Variants of a minibinder against an Actinomycetota RNA-directed DNA polymerase

Target, RNA-directed DNA polymerase (possibly a single domain): MNTDELEHALHGAEQRVLKIQTKLHRWARDDPHRRFDDVFNLVADPAFLLVGWDRVRGNKGARTAGVDGRTARSVAAEQGVEEFLDELRSQLRDRSFRPLPVRERTIPKTGGKLRRLGIPTVADRVVQASLKLVMEPIFEADFLPCSYGFRPKRRAHDAVAEVHYLASSPRKYEWIVEGDIKACFEEISHPALMGLVRVRIGDNRVLALVKAFLKAGILDEDRLRRETTTGTPQGGILSPPTQVATSTSR

Starting binder: SVKEELIDLFKLIKKLGVKSEDIFEKFSYILGQYMIRFYFGDSISKKNLRRQIKELKKEVRRYAQ

This is the structural model for those sequences.
């Protein structure tokens, strides 16, 4: 696929993604109790994967490889974008897709500190970007100020139990060093996220995918911000989505 | 940062010996929303999150009185 063909395909894919996101947002807004139980096919949709690819190749971290040694440039040059995305779609559809561990890099900071970056593979970044395109319009509807007073009753009971356990036993934690507080916080954050996702997402394939990305280490805010390498202070390829702003409303 | 504010709120909950499931549920909900920002973009603003944290912190302090 040459550059002109890719640009035309991307334009059509962006229009399809926007149309679907607009429908998802409207359905979520109009029915606060709706659980979306058949949305995994959108994560595997060729248009969503292509838009996800475009975001990954356009980010400043695009030249940094994960554990598989591949960059967006090397994928495009060696395999070709169309074949790469087709393979990724096949793995999603047959449920063989598994995110790989992030590749850790240590970067010196001013002042002699070391900071660790977790760099996902290009394939994992694309799937995560596709997943975000599906999920964002749904949760945008839930977090608008006009819907703020409506709270789901089904909570992450695991997260509540974990908060209770960690908060209510001061003697158990008197010997925990300060660094262990951050580790405990991270242990609460995973079930807290999954609890919130389960309120609106009934598709176990999507839930499993989110959990797999958590286990792979992709959700560390400090790591995500550092993966952009430069540019804006917030900028991970995973941080600055813009899709909700293009949703139809009002 | 919002992460540091959430960690500080958790430390306050622990320090004050809070035993309220309602407070634990609210904390978990705010934490879940914070985590959603990384997968689902700016679905919820930092300003909204900080407002929720501030309100829960007041509730935590009232509980301990």
């Amino acid at each position: 696929m040459n550059t002109d063909e890719l640009e035309h395909a991307l334009h059509g894919a962006e229009q399809r993604v926007l149309k679907i996101q607009t429908k998802l947002h409207r359905w979520a807004r109009d029915d606060p109790h709706r659980r979306f139980d058949d949305v995994f096919n959108l994560v595997a949709d060729p248009a969503f994967l292509l838009v996800g690819w475009d975001r990954v190749r356009g980010n400043k971290g695009a030249r940094t490889a994960g554990v598989d040694g591949r960059t967006a440039r090397s994928v495009a040059a060696e395999q070709g974008v169309e074949e790469f995305l087709d393979e990724l779609r096949s793995q999603l559809r047959d449920r063989s897709f598994r995110p790989l561990p992030v590749r850790e890099r240590t970067i010196p900071k001013t002042g002699g500190k070391l900071r660790r970056l977790g760099i996902p593979t290009v394939a994992d970044r694309v799937v995560q970007a596709s997943l975000k395109l599906v999920m964002e319009p749904i949760f945008e509807a839930d977090f608008l100020p006009c819907s703020y007073g409506f709270r789901p009753k089904r909570r992450a009971h695991d997260a509540v139990a974990e908060v209770h356990y960690l908060a209510s036993s001061p003697r158990k934690y008197e010997w925990i060093v300060e660094g262990d507080i951050k580790a405990c916080f991270e242990e609460i954050s995973h079930p807290a996220l999954m609890g919130l996702v389960r309120v609106r997402i009934g598709d176990n394939r999507v839930l499993a995918l989110v959990k797999a990305f958590l286990k792979a280490g992709i959700l560390d805010e400090d790591r995500l911000r550092r993966e952009t390498t430069t540019g804006t202070p917030q900028g991970g390829i995973l941080s600055p989505p813009t899709q909700v702003a293009t949703s139809t409303s009002r | 940062s919002v992460k540091e504010e959430l960690i500080d709120l958790f430390k306050l909950i622990k320090k004050l010996g809070v035993k309220s499931e309602d407070i634990f549920e609210k904390f978990s909900y705010i934490l879940g929303q914070y985590m959603i920002r990384f997968y689902f973009g700016d679905s919820i603003s930092k300003k909204n999150l900080r407002r929720q944290i501030k309100e829960l912190k007041k509730e935590v302090r009232r509980y301990a009185q």

All structures and binding outcomes described here are computed, not measured.

Candidate 1. If the binder carries methionine in place of Phe38, predicted binding improves. Phe38 lies against target Glu221 and Leu224, whereas methionine has no consistent partner, and binder Tyr34 loses its hydrogen bond to Glu221. These losses do not explain the gain. The edit is carried forward.

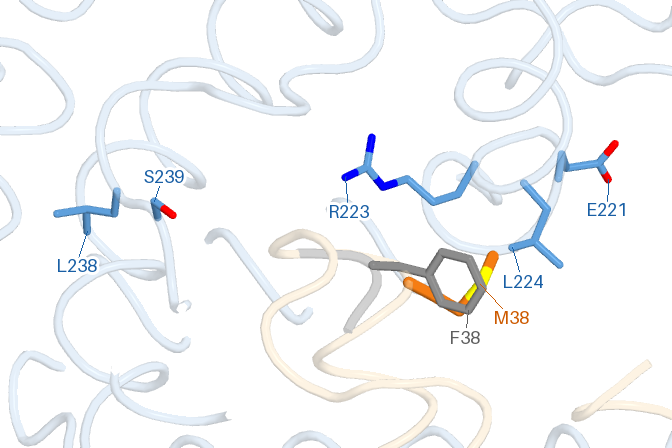
Methionine (orange) in place of Phe38 (gray), with target residues including Glu221, Arg223 and Leu224 in blue. In every panel, a dashed line is a polar contact in that particular model; a bond that most other predictions lack is treated as absent in the text.

Candidate 2. With phenylalanine in place of Asp42, the binder is predicted to hold the target far more loosely than the running best does. This loop aspartate sits near the like charge of target Glu227, while the ring reaches Lys132, Met135, Glu136 and Phe139. The exchange looks favorable locally, but the binder shifts and its Phe10 trades target Leu166, Ala167 and Ile188 for Ile176 and Ile181. The edit is dropped.

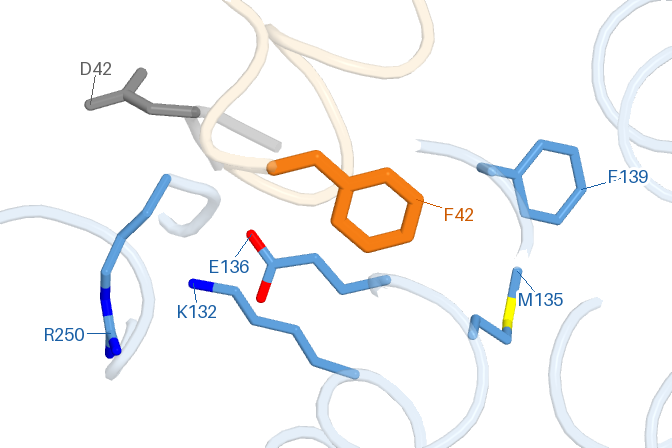
Phenylalanine in place of Asp42, with the old binder overlaid on the new pose, beside target Lys132, Met135, Glu136 and Phe139.

Candidate 3. For glutamine in place of Met35, the computed binding outlook is strongly negative. Met35, in helix 2, contacts target Ser189 and Leu193; with glutamine, the binder cannot be placed reliably. A polar amide probably suits this largely nonpolar patch poorly, and methionine stays.

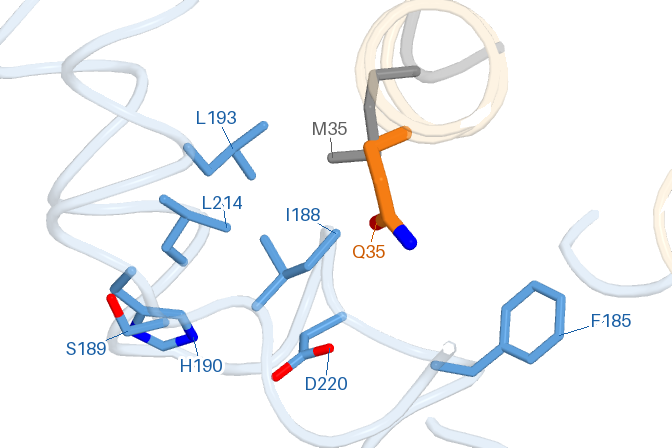
Glutamine in place of Met35, with target Phe185, Ser189 and Leu193.

Candidate 4. If alanine is introduced in place of Phe10, binding is expected to weaken sharply. The ring extends from helix 1 to target Leu166, Ala167, Cys184 and Ile188, a span that a methyl group presumably cannot fill. No dependable binding arrangement emerges, and Phe10 is retained.

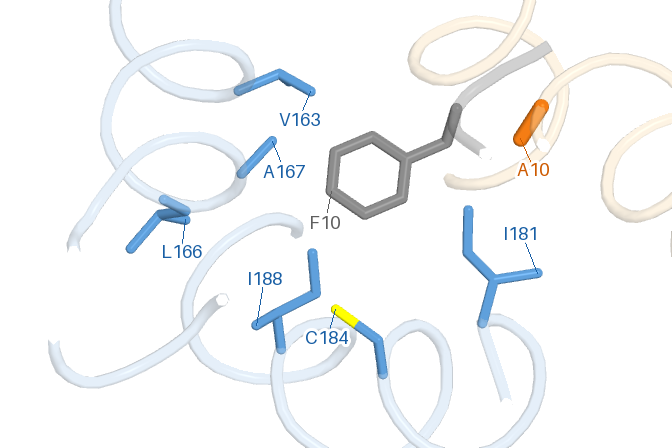
Alanine in place of Phe10, with target Leu166, Ala167, Cys184 and Ile188.

Candidate 5. With lysine in place of Glu25, leucine in place of Ile36 and phenylalanine in place of Asp42, the modelled hold is tighter than that of the running best. Lys25 keeps target Val160 but loses Lys153, and Leu36 keeps target Phe143, Leu193 and Leu196 but leaves Phe139. Phe42 again covers target Lys132, Met135, Glu136 and Phe139, and in the shifted binder Ser43 hydrogen-bonds to Glu136. Since Phe42 alone fares badly, its effect appears to depend on the other edits, perhaps because Leu36 makes room. All three are carried forward.

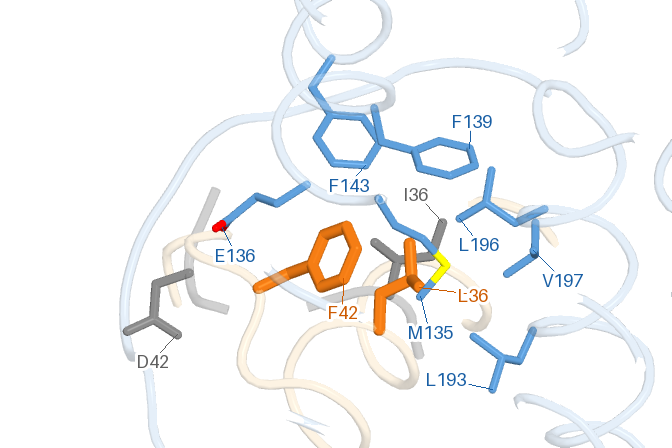
Leucine in place of Ile36 and phenylalanine in place of Asp42, with target Met135, Phe139, Phe143 and Leu193.

Candidate 6. For tryptophan in place of Phe27, leucine in place of Ile44 and leucine in place of Gln52, the predicted outlook is very poor. The binder sits differently: position 27 leaves target Ile188 and only grazes Ile181, position 44 moves from target Phe143 to Glu140, and the previously free position 52 meets target Phe150. No single edit can be blamed, and none is kept.

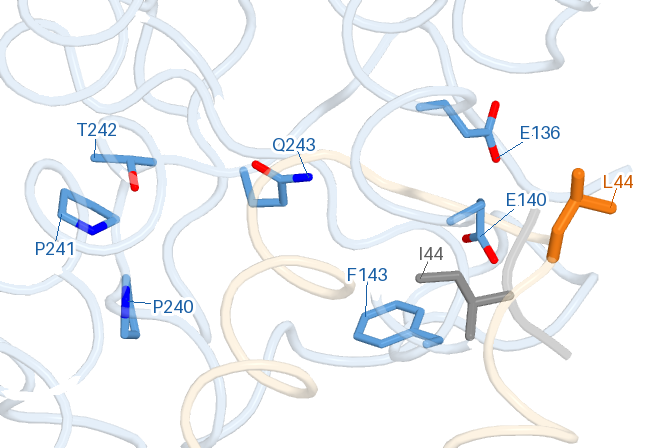
Leucine in place of Ile44, with target Glu136, Glu140 and Phe143.

Candidate 7. If glutamine stands in place of Phe10, predicted binding falls steeply. Contacts with target Ala167 and Ile188 give way to Ile181, and as the binder shifts its Leu31 also loses Ile188. Together with the alanine result, this suggests a need for both bulk and hydrophobicity. Phe10 stays.

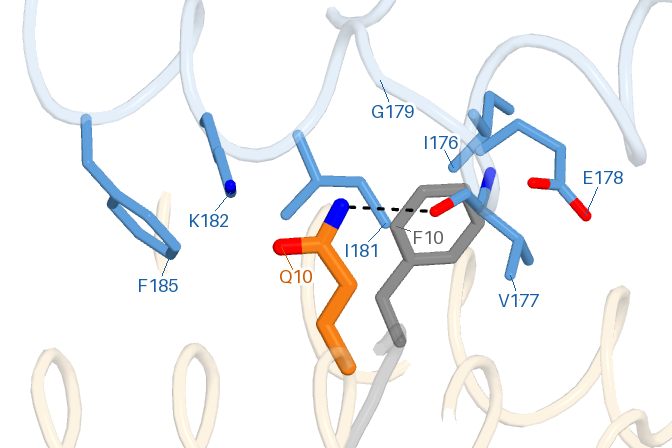
Glutamine in place of Phe10, with target Ile176, Ile181 and Phe185.

Candidate 8. With tyrosine in place of Asn48, the binder is expected to hold on far more loosely than the running best. Asn48, in helix 3, has no regular partner, while tyrosine meets target Pro145 in a different binding arrangement. The added contact apparently does not offset the rearrangement, and the edit is discarded.

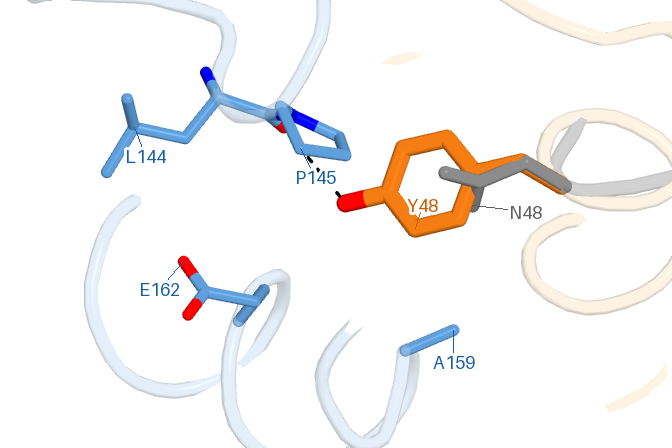
Tyrosine in place of Asn48, with the old binder overlaid on the new pose, near target Leu144 and Pro145.

Candidate 9. For methionine in place of Ser45, the modelled outlook is strongly negative. The loop serine makes no lasting target contact, whereas methionine rests on target Phe143 with the binder docked differently. It may compete with binder residues already using that ring. Serine is retained.

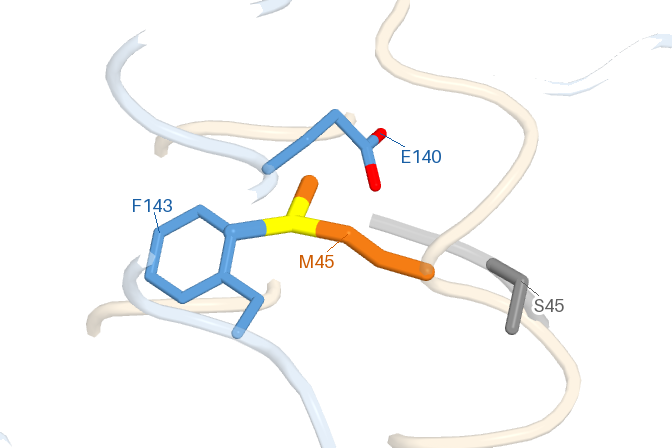
Methionine in place of Ser45, with the old binder overlaid on the new pose, near target Glu140 and Phe143.

Candidate 10. If asparagine is introduced in place of Ser45, computed binding weakens greatly. Neither residue steadily touches the target, yet the binder shifts, separating its Phe10 from target Ile188 and its Tyr29 from target Leu196. Both polar and nonpolar replacements fare badly, so the small serine may support the loop's shape. It stays.

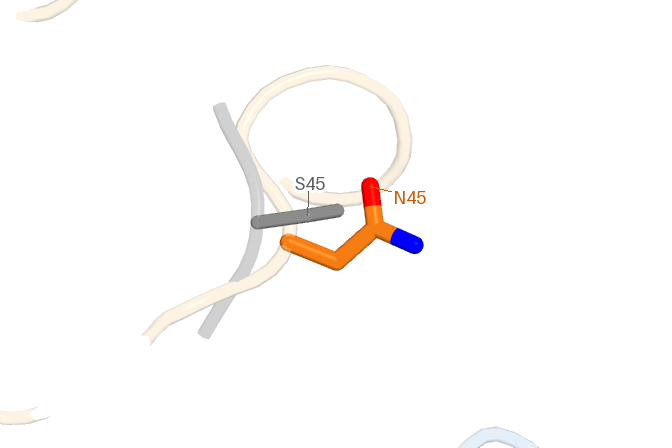
Asparagine in place of Ser45, with the old binder overlaid on the new pose and no target residue close enough to draw.

Candidate 11. With valine in place of Lys14 and valine in place of Ser28, the binder is predicted to hold more tightly than the running best. Lys14 only brushes target Ala167 and Ser169, while Val14 meets target Tyr173 in a shifted pose. Ser28 skims target Ala159, Val160 and Ala192; valine settles against these and Val163, plausibly filling a nonpolar gap. Both edits are carried forward, their separate contributions unresolved.

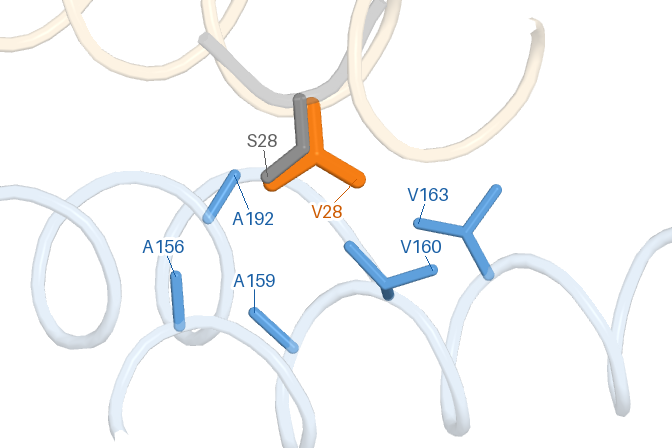
Valine in place of Ser28, with target Ala159, Val160, Val163 and Ala192.

Candidate 12. For glutamate in place of Lys46, the predicted outlook is very unfavorable. The helix 3 lysine has no stable target partner, and glutamate just reaches target Thr230. The binder moves, and its Phe10 and Phe27 lose target Ile188. Local contacts do not explain why the charge reversal has this effect. The edit is dropped.

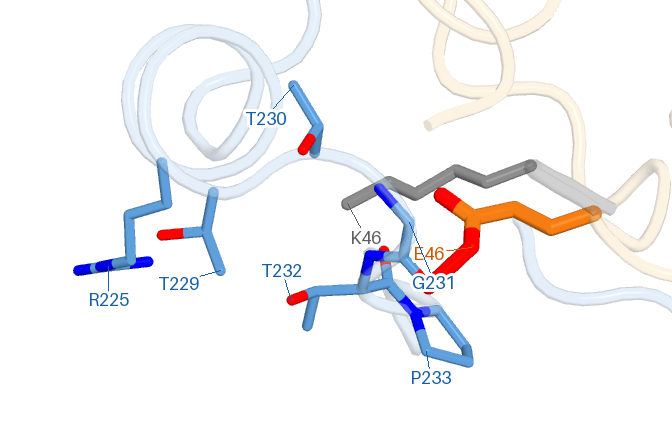
Glutamate in place of Lys46, with target Arg225, Thr229 and Thr230.

Candidate 13. If the binder carries leucine in place of Val18 and glutamate in place of Lys46, predicted binding stays about the same. Either side chain at loop position 18 grazes target Ser168, and neither at position 46 engages the target steadily. The contacts leave unexplained why Glu46 is tolerated here. The running best is unchanged.

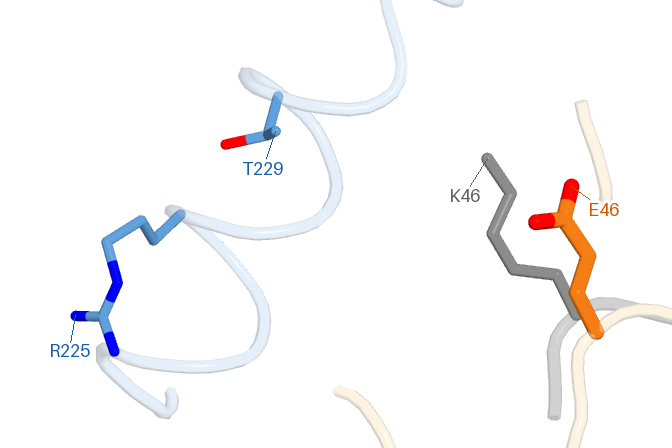
Glutamate in place of Lys46, with target Arg225 and Thr229.

Candidate 14. With phenylalanine in place of Ile7, the modelled hold is tighter than that of the running best. The helix 1 isoleucine contacts target Phe185, and the ring adds Ile181 and Lys182. Broader coverage of this target helix probably outweighs the loss of contact between binder Phe27 and target Ile188. The edit is carried forward.

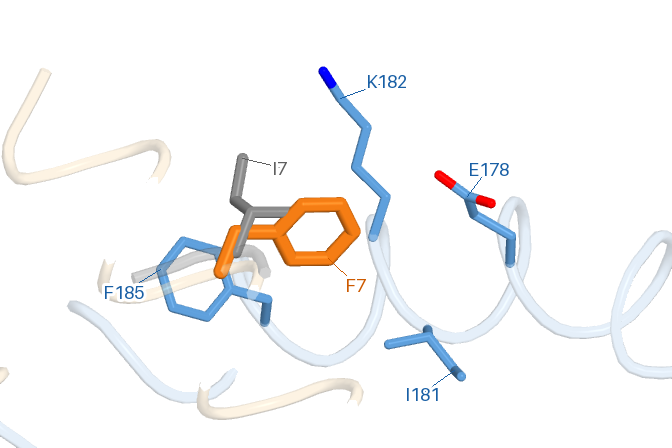
Phenylalanine in place of Ile7, with target Ile181, Lys182 and Phe185.

Candidate 15. For glutamine in place of Phe10 and leucine in place of Met35, the computed outlook is strongly negative. As the binder shifts, Gln10 hydrogen-bonds to the backbone of target Ile176 and Gly179 and keeps Ile181, but gives up Leu166, Cys184, Phe185 and Ile188. Leu35 preserves target Ser189 and Leu193 and adds Phe185. Candidate 7 makes glutamine the likelier cause, though leucine is untested alone. Neither is kept.

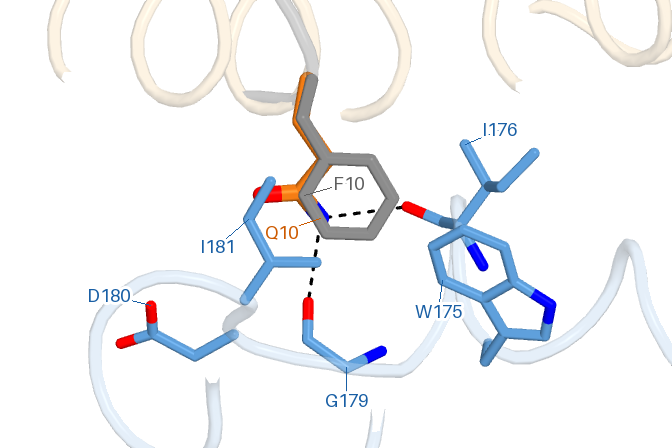
Glutamine in place of Phe10, with the old binder overlaid on the new pose, beside target Ile176, Gly179 and Ile181.

Candidate 16. If the binder takes histidine in place of Leu6, lysine in place of Arg37 and tyrosine in place of Phe40, binding is expected to weaken sharply. His6 still contacts target Phe185. Lys37 lacks arginine's salt bridge to target Glu227 and its contact with Arg223. Tyr40 loses target Phe213 and brings a hydroxyl to the nonpolar patch of Leu131, Met135 and Val210. Any of these edits could contribute, and all are dropped.

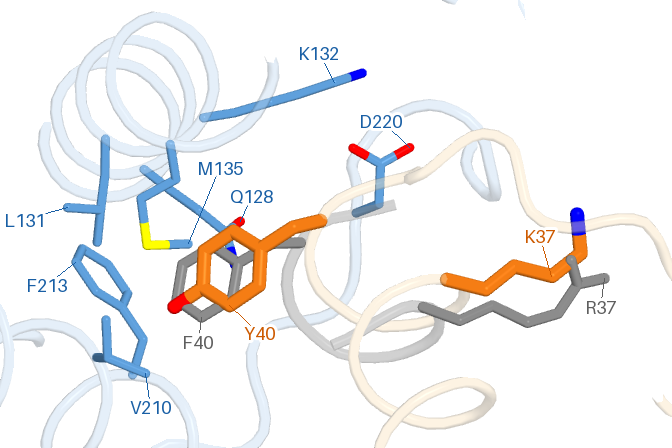
Tyrosine in place of Phe40 and lysine in place of Arg37, with target Leu131, Met135, Val210 and Phe213.

Candidate 17. With glutamate in place of Met38, phenylalanine in place of Tyr39 and isoleucine in place of Phe40, the predicted hold is looser than that of the running best. Glu38 loses a backbone hydrogen bond with target Asp220 and contact with Arg223. Phe39 gains nonpolar contacts but forfeits the hydrogen bond to target His190. Ile40 reaches only target Lys132 and Met135, leaving Gln128, Leu131, Val210 and Phe213. The effects cannot be separated, and no edit is kept.

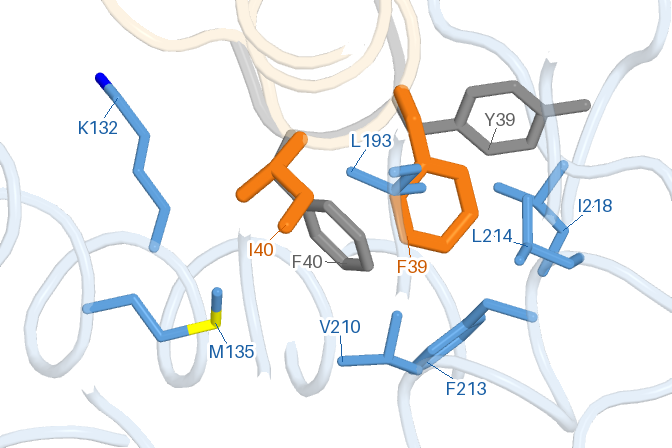
Phenylalanine in place of Tyr39 and isoleucine in place of Phe40, with target Lys132, Met135, Val210 and Phe213.

Candidate 14 is the overall best and is predicted to bind far better than the start. It carries the new residues Phe7, Val14, Lys25, Val28, Leu36, Met38 and Phe42.

Final binder: SVKEELFDLFKLIVKLGVKSEDIFKKFVYILGQYMLRMYFGFSISKKNLRRQIKELKKEVRRYAQ

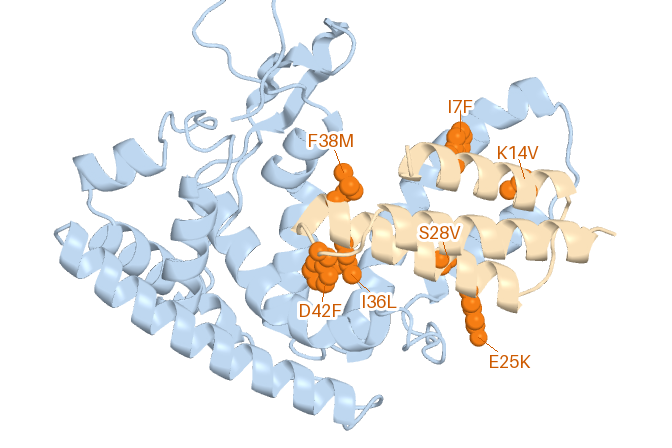
The final complex, with the target pale blue, the binder pale orange and side chains that differ from the start as orange spheres.

The predictions favor a broad hydrophobic face. On binder helix 1, aromatic rings at positions 7 and 10 cover the patch around target Ile181, Phe185 and Ile188. On helix 2, the favored combination sets a compact valine at 28 against target Ala159 and Ala192, nonpolar Met35 and Leu36 against target Leu193, and Phe40 against target Val210 and Phe213. Polar links accompany this packing: binder Arg37, the Met38 backbone, Tyr39 and Ser43 pair with target Glu227, Asp220, His190 and Glu136, respectively. Phenylalanine at 42 is favored only alongside the edits at 25 and 36. The predictions disfavor small or polar residues at 10, glutamine at 35, larger residues at 45, glutamate alone at 46 and tyrosine at 48, and they show that an added local contact can come with a poorer fit overall.